Engineer: The surface to be covered is a largely helical, hydrophobic patch on a PilZ domain-containing protein from Eubacteriales. The binder is a 71-residue miniprotein.

Target: MDTNEEKRRIARAGYRIKGQAKYRDKFFKGEIINFSLTGFLFSSDAVIDVCEGEKLIILFQWDQEIRDMVSEITCTVIRKVKNILGLKFDVIDYDTLMYLKEKLIDITGDENKINDAFIQFIIGNKG

Starting binder: MIEVEAVIAELKSKDGIYYFVIAYYKKGDKWIPLKDYHLIKVDNEDEKLSEEEKEKLKKEMKEKAIELLKQ

Predicted structure:
Amino acid sequence: MDTNEEKRRIARAGYRIKGQAKYRDKFFKGEIINFSLTGFLFSSDAVIDVCEGEKLIILFQWDQEIRDMVSEITCTVIRKVKNILGLKFDVIDYDTLMYLKEKLIDITGDENKINDAFIQFIIGNKG
Amino acid sequence: MIEVEAVIAELKSKDGIYYFVIAYYKKGDKWIPLKDYHLIKVDNEDEKLSEEEKEKLKKEMKEKAIELLKQ
Repeated sequence: MDTNEEKRRIARAGYRIKGQAKYRDKFFKGEIINFSLTGFLFSSDAVIDVCEGEKLIILFQWDQEIRDMVSEITCTVIRKVKNILGLKFDVIDYDTLMYLKEKLIDITGDENKINDAFIQFIIGNKG
Repeated sequence: MIEVEAVIAELKSKDGIYYFVIAYYKKGDKWIPLKDYHLIKVDNEDEKLSEEEKEKLKKEMKEKAIELLKQ
């Protein structure tokens, strides 16, 4: 694998956002420690009794520049290592998705790559 | 012969419902999306696109894609 393949992966940001996971009517505090257009890496304060393949909801607020916005994303757990969950987005609203896209463009500086990933995400979730 | 397909994605928002209409074409054994998509917003749930309206939009998008690809 060469350096061009690494640059062509979905961009990820090491941008910590406080949030909660909702699972079976219980809430678990934690942080989003990495994100892409397709998923989150979520670190919970306490171990969540969830298995790979199960669904949960991540609730979070962006930084102080996004007022009155609590975002909710329904996710599938694709990997679990202790407190750390790898999450894939199942249900995401337009506002959250477009903000994620803008943030990833700002962080990576590569609008074309992020736009290509965005189109692939839309096709993959509806095709 | 130009082979095209279209998809439409529906995403909810606080100010309405957004639809992304994306065309893609076949090149060899692969389907390649066009970079330009059509974005449609309706203001409220009462104005959601019906399945018939969605099919019309996909058909129009495919026709536009074919026209662009002939150039």

How do they meet?

Analyst: The binder lays its strands across the target's Tyr94, Phe118, Ile119, Ile122 and Ile123, while its loops reach the target's Asp95 and Asp116. All structures and outcomes here are computed, not measured. Each step is compared with the template, the best design so far.

Engineer: Does mutating the binder's Leu39 to Gln tighten its hold?

Analyst: Seemingly not; the predicted grip stays similar, and the template is unchanged. Both side chains only graze the target's Tyr94, so there is probably little packing to lose.

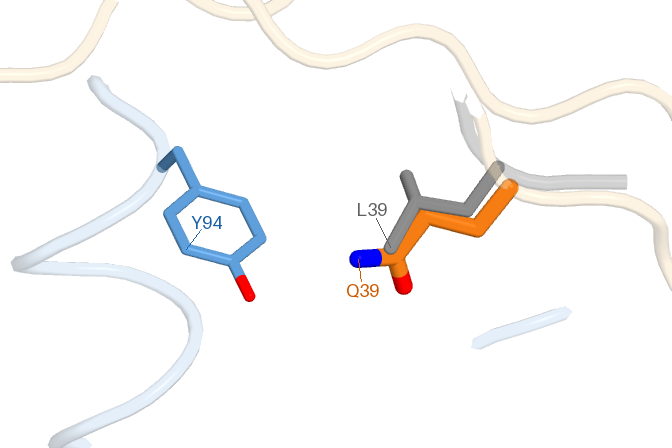
Leu39 to Gln near the target's Tyr94, with the old side chain gray, the new one orange and target residues blue. Only one of the repeated predictions is pictured each time, with dashes for its possible hydrogen bonds; the description keeps to bonds found in a majority of the models.

Engineer: Is Leu11 to Ala, with Leu34 to Ala, likely to harm binding?

Analyst: Yes, it is predicted to be harmful, with no reliable docking. Leu11 rests against the target's Tyr94 and Leu97, while Leu34 just brushes its Ile119. Lost hydrophobic bulk at 11 is a plausible cause, but either mutation could be responsible.

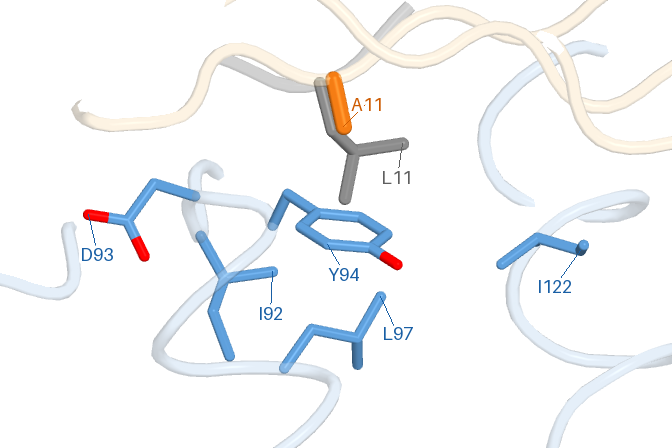
Leu11 to Ala beside the target's Tyr94, Leu97 and Ile122.

Engineer: Do Leu11 to Val and Lys12 to Asn make a better or worse binder?

Analyst: A far worse one in the prediction, with its placement uncertain. Valine may not reach the target's Tyr94 and Leu97 as leucine does. Asparagine, which suits strands poorly, might also disturb Lys12's backbone hydrogen bond to that tyrosine.

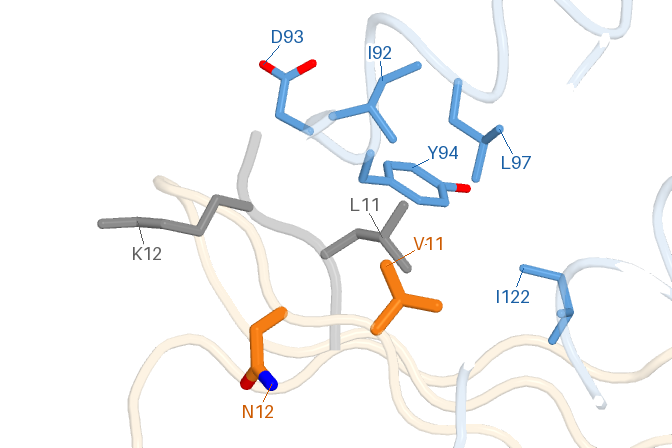
Leu11 to Val and Lys12 to Asn near the target's Tyr94 and Leu97.

Engineer: Does Lys14 to Arg reduce affinity?

Analyst: No, predicted affinity seems steady. This loop residue keeps its backbone hydrogen bond to the target's Asp95 and now touches its Met69. Elsewhere, the binder's Lys35 loses its salt bridge to the target's Asp116. The mutation is not kept.

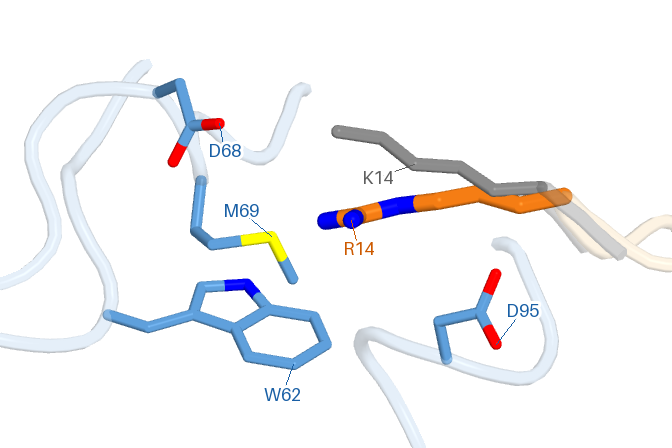
Lys14 to Arg near the target's Met69 and Asp95.

Engineer: Do Val7 to Ile and Tyr37 to Lys push affinity up or down?

Analyst: Down, by the prediction, and no dependable arrangement emerges. In the template, Val7 meets the target's Ile123, and Tyr37 covers its Phe118 and Ile119. Trading a ring for a charge over hydrophobic residues looks costly, though crowding from isoleucine could also contribute.

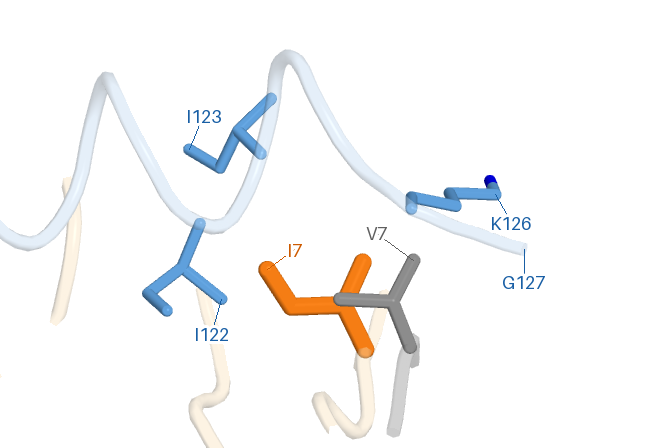
Val7 to Ile near the target's Ile122 and Ile123.

Engineer: Does Tyr18 to Leu weaken or strengthen binding?

Analyst: It greatly weakens predicted binding and leaves the docking unresolved. Tyr18, on the second strand, lies against the target's Tyr94. Leucine is hydrophobic too, but its forked shape may fit there less well than a flat ring.

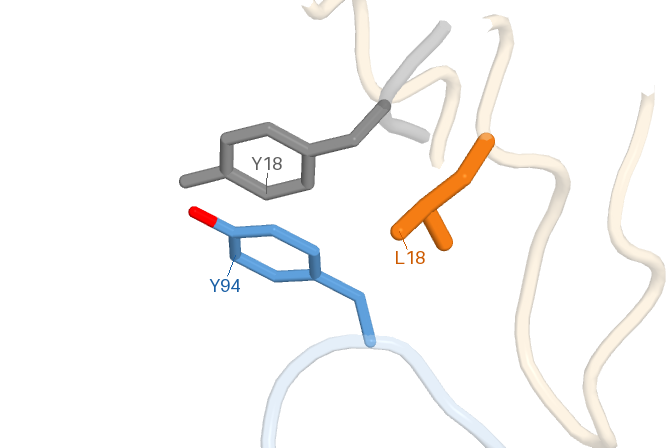
Tyr18 to Leu beside the target's Tyr94.

Engineer: Does the variant with Lys12 to Val and Tyr18 to Val hold on more tightly?

Analyst: Seemingly not; its modelled grip is similar, so the template stays. Val12 preserves the backbone bond to the target's Tyr94, and Val18 still contacts that residue, joined by the binder's Lys41. A ring at 18 is thus dispensable in this pairing, perhaps because valine suits strands well.

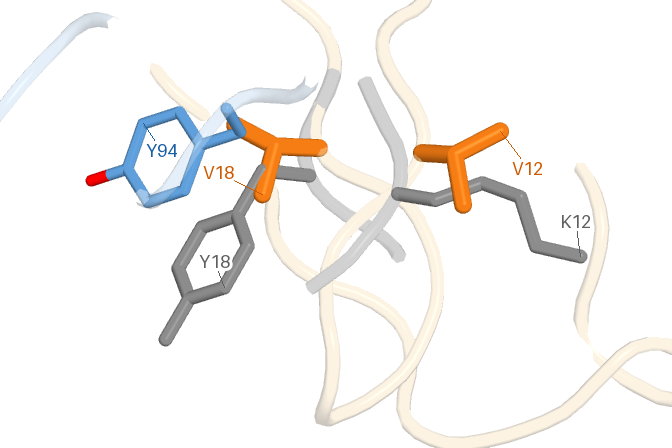
Lys12 to Val and Tyr18 to Val around the target's Tyr94.

Engineer: Is Lys14 to Tyr likely to be harmful?

Analyst: No, it is predicted to be neutral and is not kept. Tyrosine leans against the target's Asp95 and retains the backbone bond to it, which may explain why such different side chains are tolerated here.

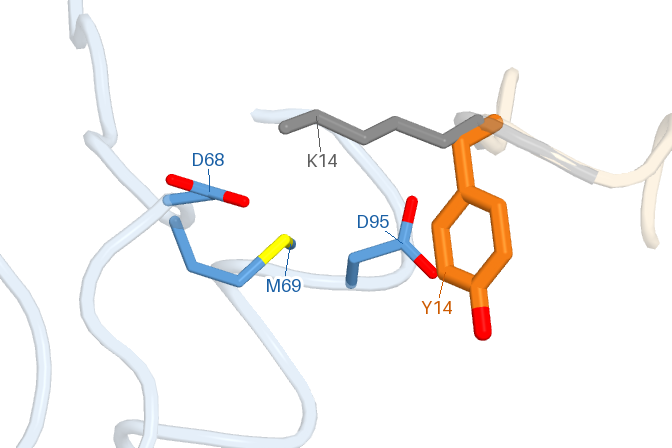
Lys14 to Tyr near the target's Met69 and Asp95.

Engineer: Does Lys35 to Asn make a better or worse binder?

Analyst: A worse one, as modelled. Shorter and uncharged, asparagine gives up the salt bridge to the target's Asp116 and finds no lasting replacement. That may be the cost, although the bridge also disappears with Lys14 to Arg without a net penalty.

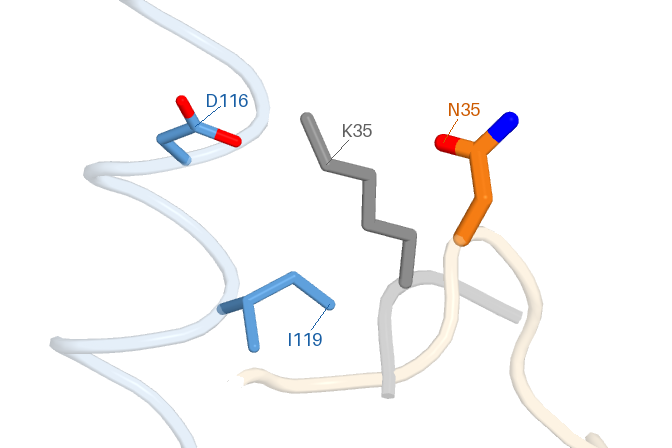
Lys35 to Asn near the target's Asp116 and Ile119.

Engineer: Does Lys14 to Arg, together with Ile22 to Val, reduce affinity?

Analyst: No, predicted affinity increases, and this becomes the template. Arg14 again reaches the target's Met69, while Val22 meets its Ile119, Ile122 and Ile123 just as isoleucine does. Since arginine alone is neutral, valine or the combination seems responsible. The smaller side chain may sit more comfortably, but the contacts don't reveal why.

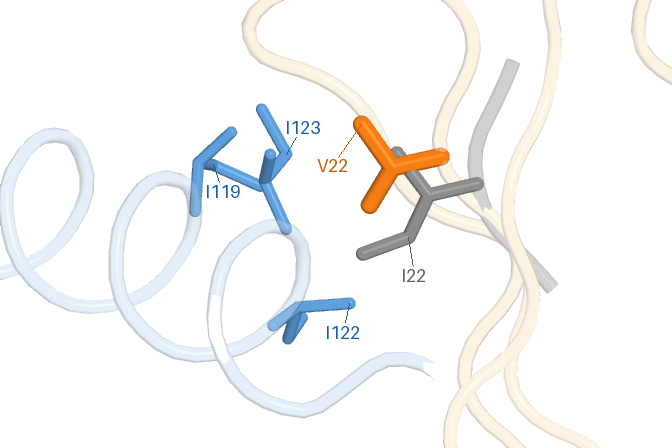
Ile22 to Val facing the target's Ile119, Ile122 and Ile123.

Engineer: Do Lys12 to Ser and Ser13 to Leu push affinity up or down?

Analyst: Down, in the model, and the binder shifts. Leu13 lies against the target's Ile92, Asp93 and Tyr94, but serine's hydrogen bond to Asp95 is gone. The backbone bonds from binder positions 12 and 14 to the target's Tyr94 and Asp95 also break. A new one from Arg14 to the target's Ile92 apparently cannot compensate.

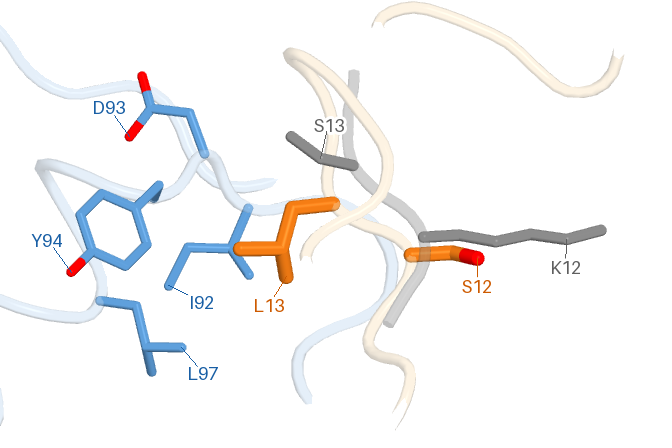
Ser13 to Leu and Lys12 to Ser near the target's Ile92, Asp93 and Tyr94, with the old binder laid onto the new pose.

Engineer: Do Leu11 to Ser and Leu34 to Val weaken or strengthen binding?

Analyst: They sharply weaken predicted binding, leaving no trustworthy placement. Small, polar serine probably cannot replace leucine against the target's Tyr94, whereas Leu34 only skims its Ile119. Every variant that shrinks Leu11 fares worse, though each carries a second mutation.

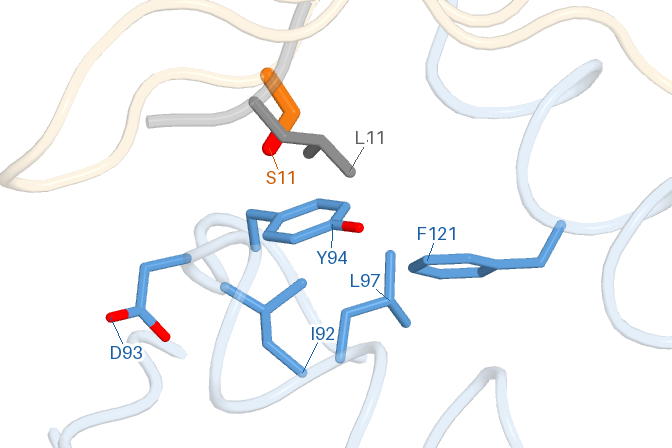
Leu11 to Ser beside the target's Tyr94, Leu97 and Phe121.

Engineer: Does the Ala9 to Arg variant hold on more tightly?

Analyst: Seemingly yes; its predicted grip improves, making it the template. Alanine hardly reaches the target's Ile122 and Asn125. Arginine lies along the target's Phe121 and Ile122 and hydrogen-bonds to the Phe121 backbone, so both its long stem and its polar tip appear useful. The binder's Leu11 also gains contact with the target's Phe121, and its Tyr24 with Lys126.

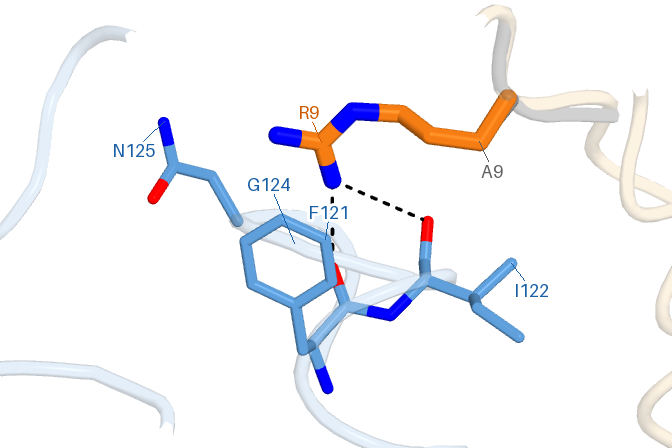
Ala9 to Arg near the target's Phe121, Ile122 and Asn125.

Engineer: Is Tyr18 to Ser likely to be harmful?

Analyst: Yes, the prediction says so. Serine still touches the target's Tyr94, but the binder's Ser13 loses its hydrogen bond to the target's Asp95. Size alone cannot explain position 18, given how leucine and valine fare, so shape and support for the strand may matter.

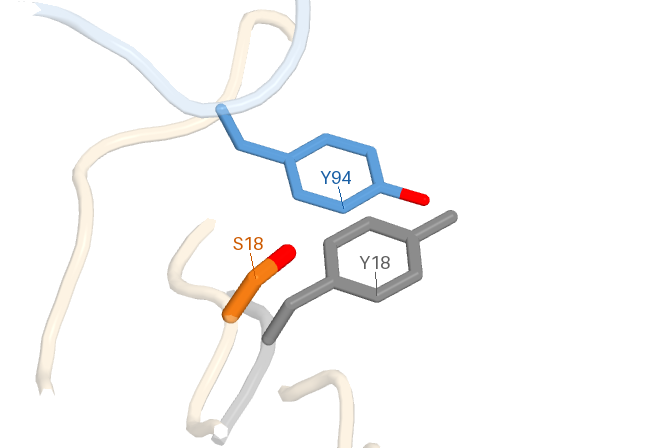
Tyr18 to Ser beside the target's Tyr94.

Engineer: Does Asp36 to Gly make a better or worse binder?

Analyst: Neither; it stays comparable in the model and is not kept. This loop aspartate has no consistent target contact, and glycine merely brushes the target's Ile119.

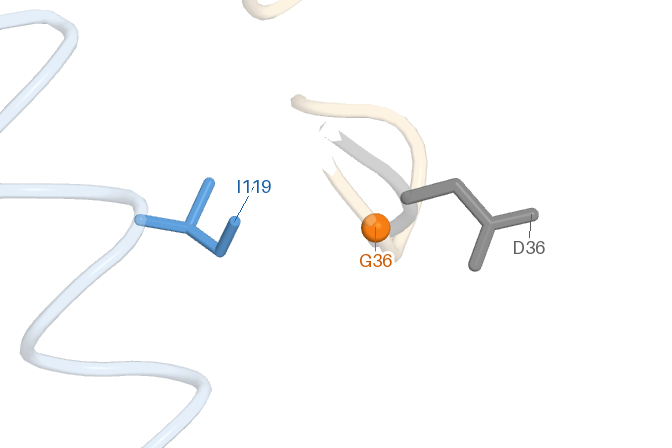
Asp36 to Gly near the target's Ile119.

Engineer: Do Arg9 to Tyr and Tyr24 to Trp reduce affinity?

Analyst: Yes, predicted affinity drops steeply, and the binder's position becomes uncertain. Tyrosine may be unable to copy arginine's bond to the target's Phe121 backbone, and tryptophan may crowd its Ile123 and Lys126. Their effects cannot be separated.

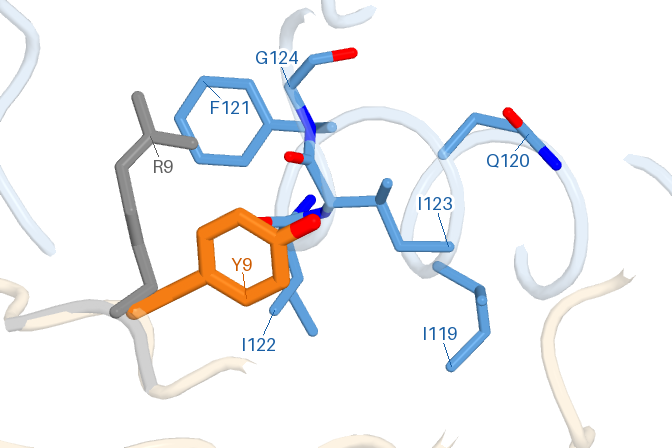
Arg9 to Tyr near the target's Phe121 and Ile122, with the variant laid onto the earlier design's pose.

Engineer: Do Ser13 to Gly and Tyr24 to Leu push affinity up or down?

Analyst: Up, according to the prediction, so both enter the template. Glycine gives up serine's hydrogen bond to the target's Asp95, while leucine keeps tyrosine's contacts with the target's Ile123 and Lys126. The binder's Glu5 and Val7 now reach that lysine too, and its Arg14 settles against Asp95. Smaller side chains may allow closer seating, but neither mutation can be credited alone.

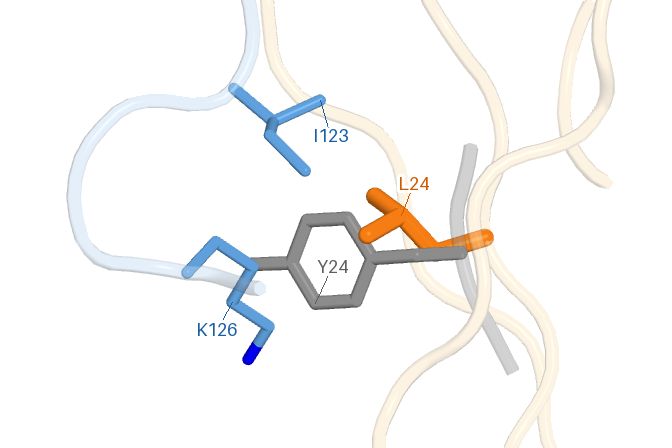
Tyr24 to Leu beside the target's Ile123 and Lys126.

Engineer: Which design is best overall?

Analyst: That last template, combining Ala9 to Arg, Ser13 to Gly, Lys14 to Arg, Ile22 to Val and Tyr24 to Leu. It is predicted to bind far better than the start, with a confidently modelled interface.

Final binder: MIEVEAVIRELKGRDGIYYFVVALYKKGDKWIPLKDYHLIKVDNEDEKLSEEEKEKLKKEMKEKAIELLKQ

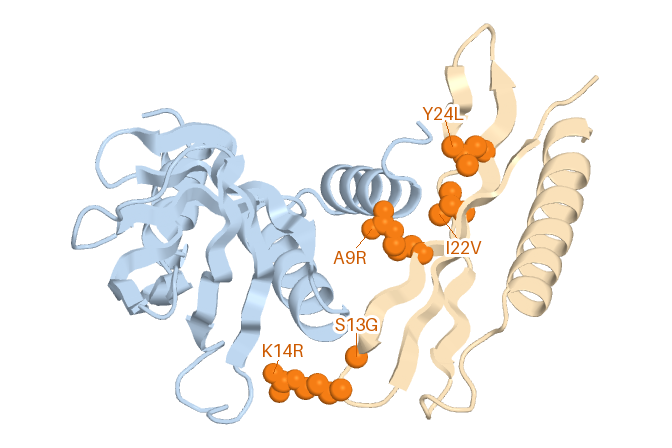
The whole final complex, with the target pale blue, the binder pale orange and side chains that differ from the start as orange spheres.

Engineer: What does this target want from a binder?

Analyst: The predictions favor hydrophobic cover for the target's Tyr94, from the binder's Leu11, Tyr18 and Phe20, with backbone bonds from positions 12 and 14 to the target's Tyr94 and Asp95. Over the helix bearing the target's Phe118, Ile119, Ile122 and Ile123, they favor modest aliphatic side chains at binder positions 7, 22 and 24, alongside Pro33 and the rings of Phe20 and Tyr37. Arginine at 9 adds packing and a hydrogen bond at the target's Phe121. Lysine at 35 is preferable to asparagine, though its salt bridge is absent from the final model, while binder positions 14, 36 and 39 tolerate the substitutions tried.

The predictions argue against leucine or serine at 18. Less certainly, since these mutations come in pairs, they also disfavor shrinking Leu11, putting a charge at 37, adding bulk at 13 or 24, and replacing Arg9 with a ring.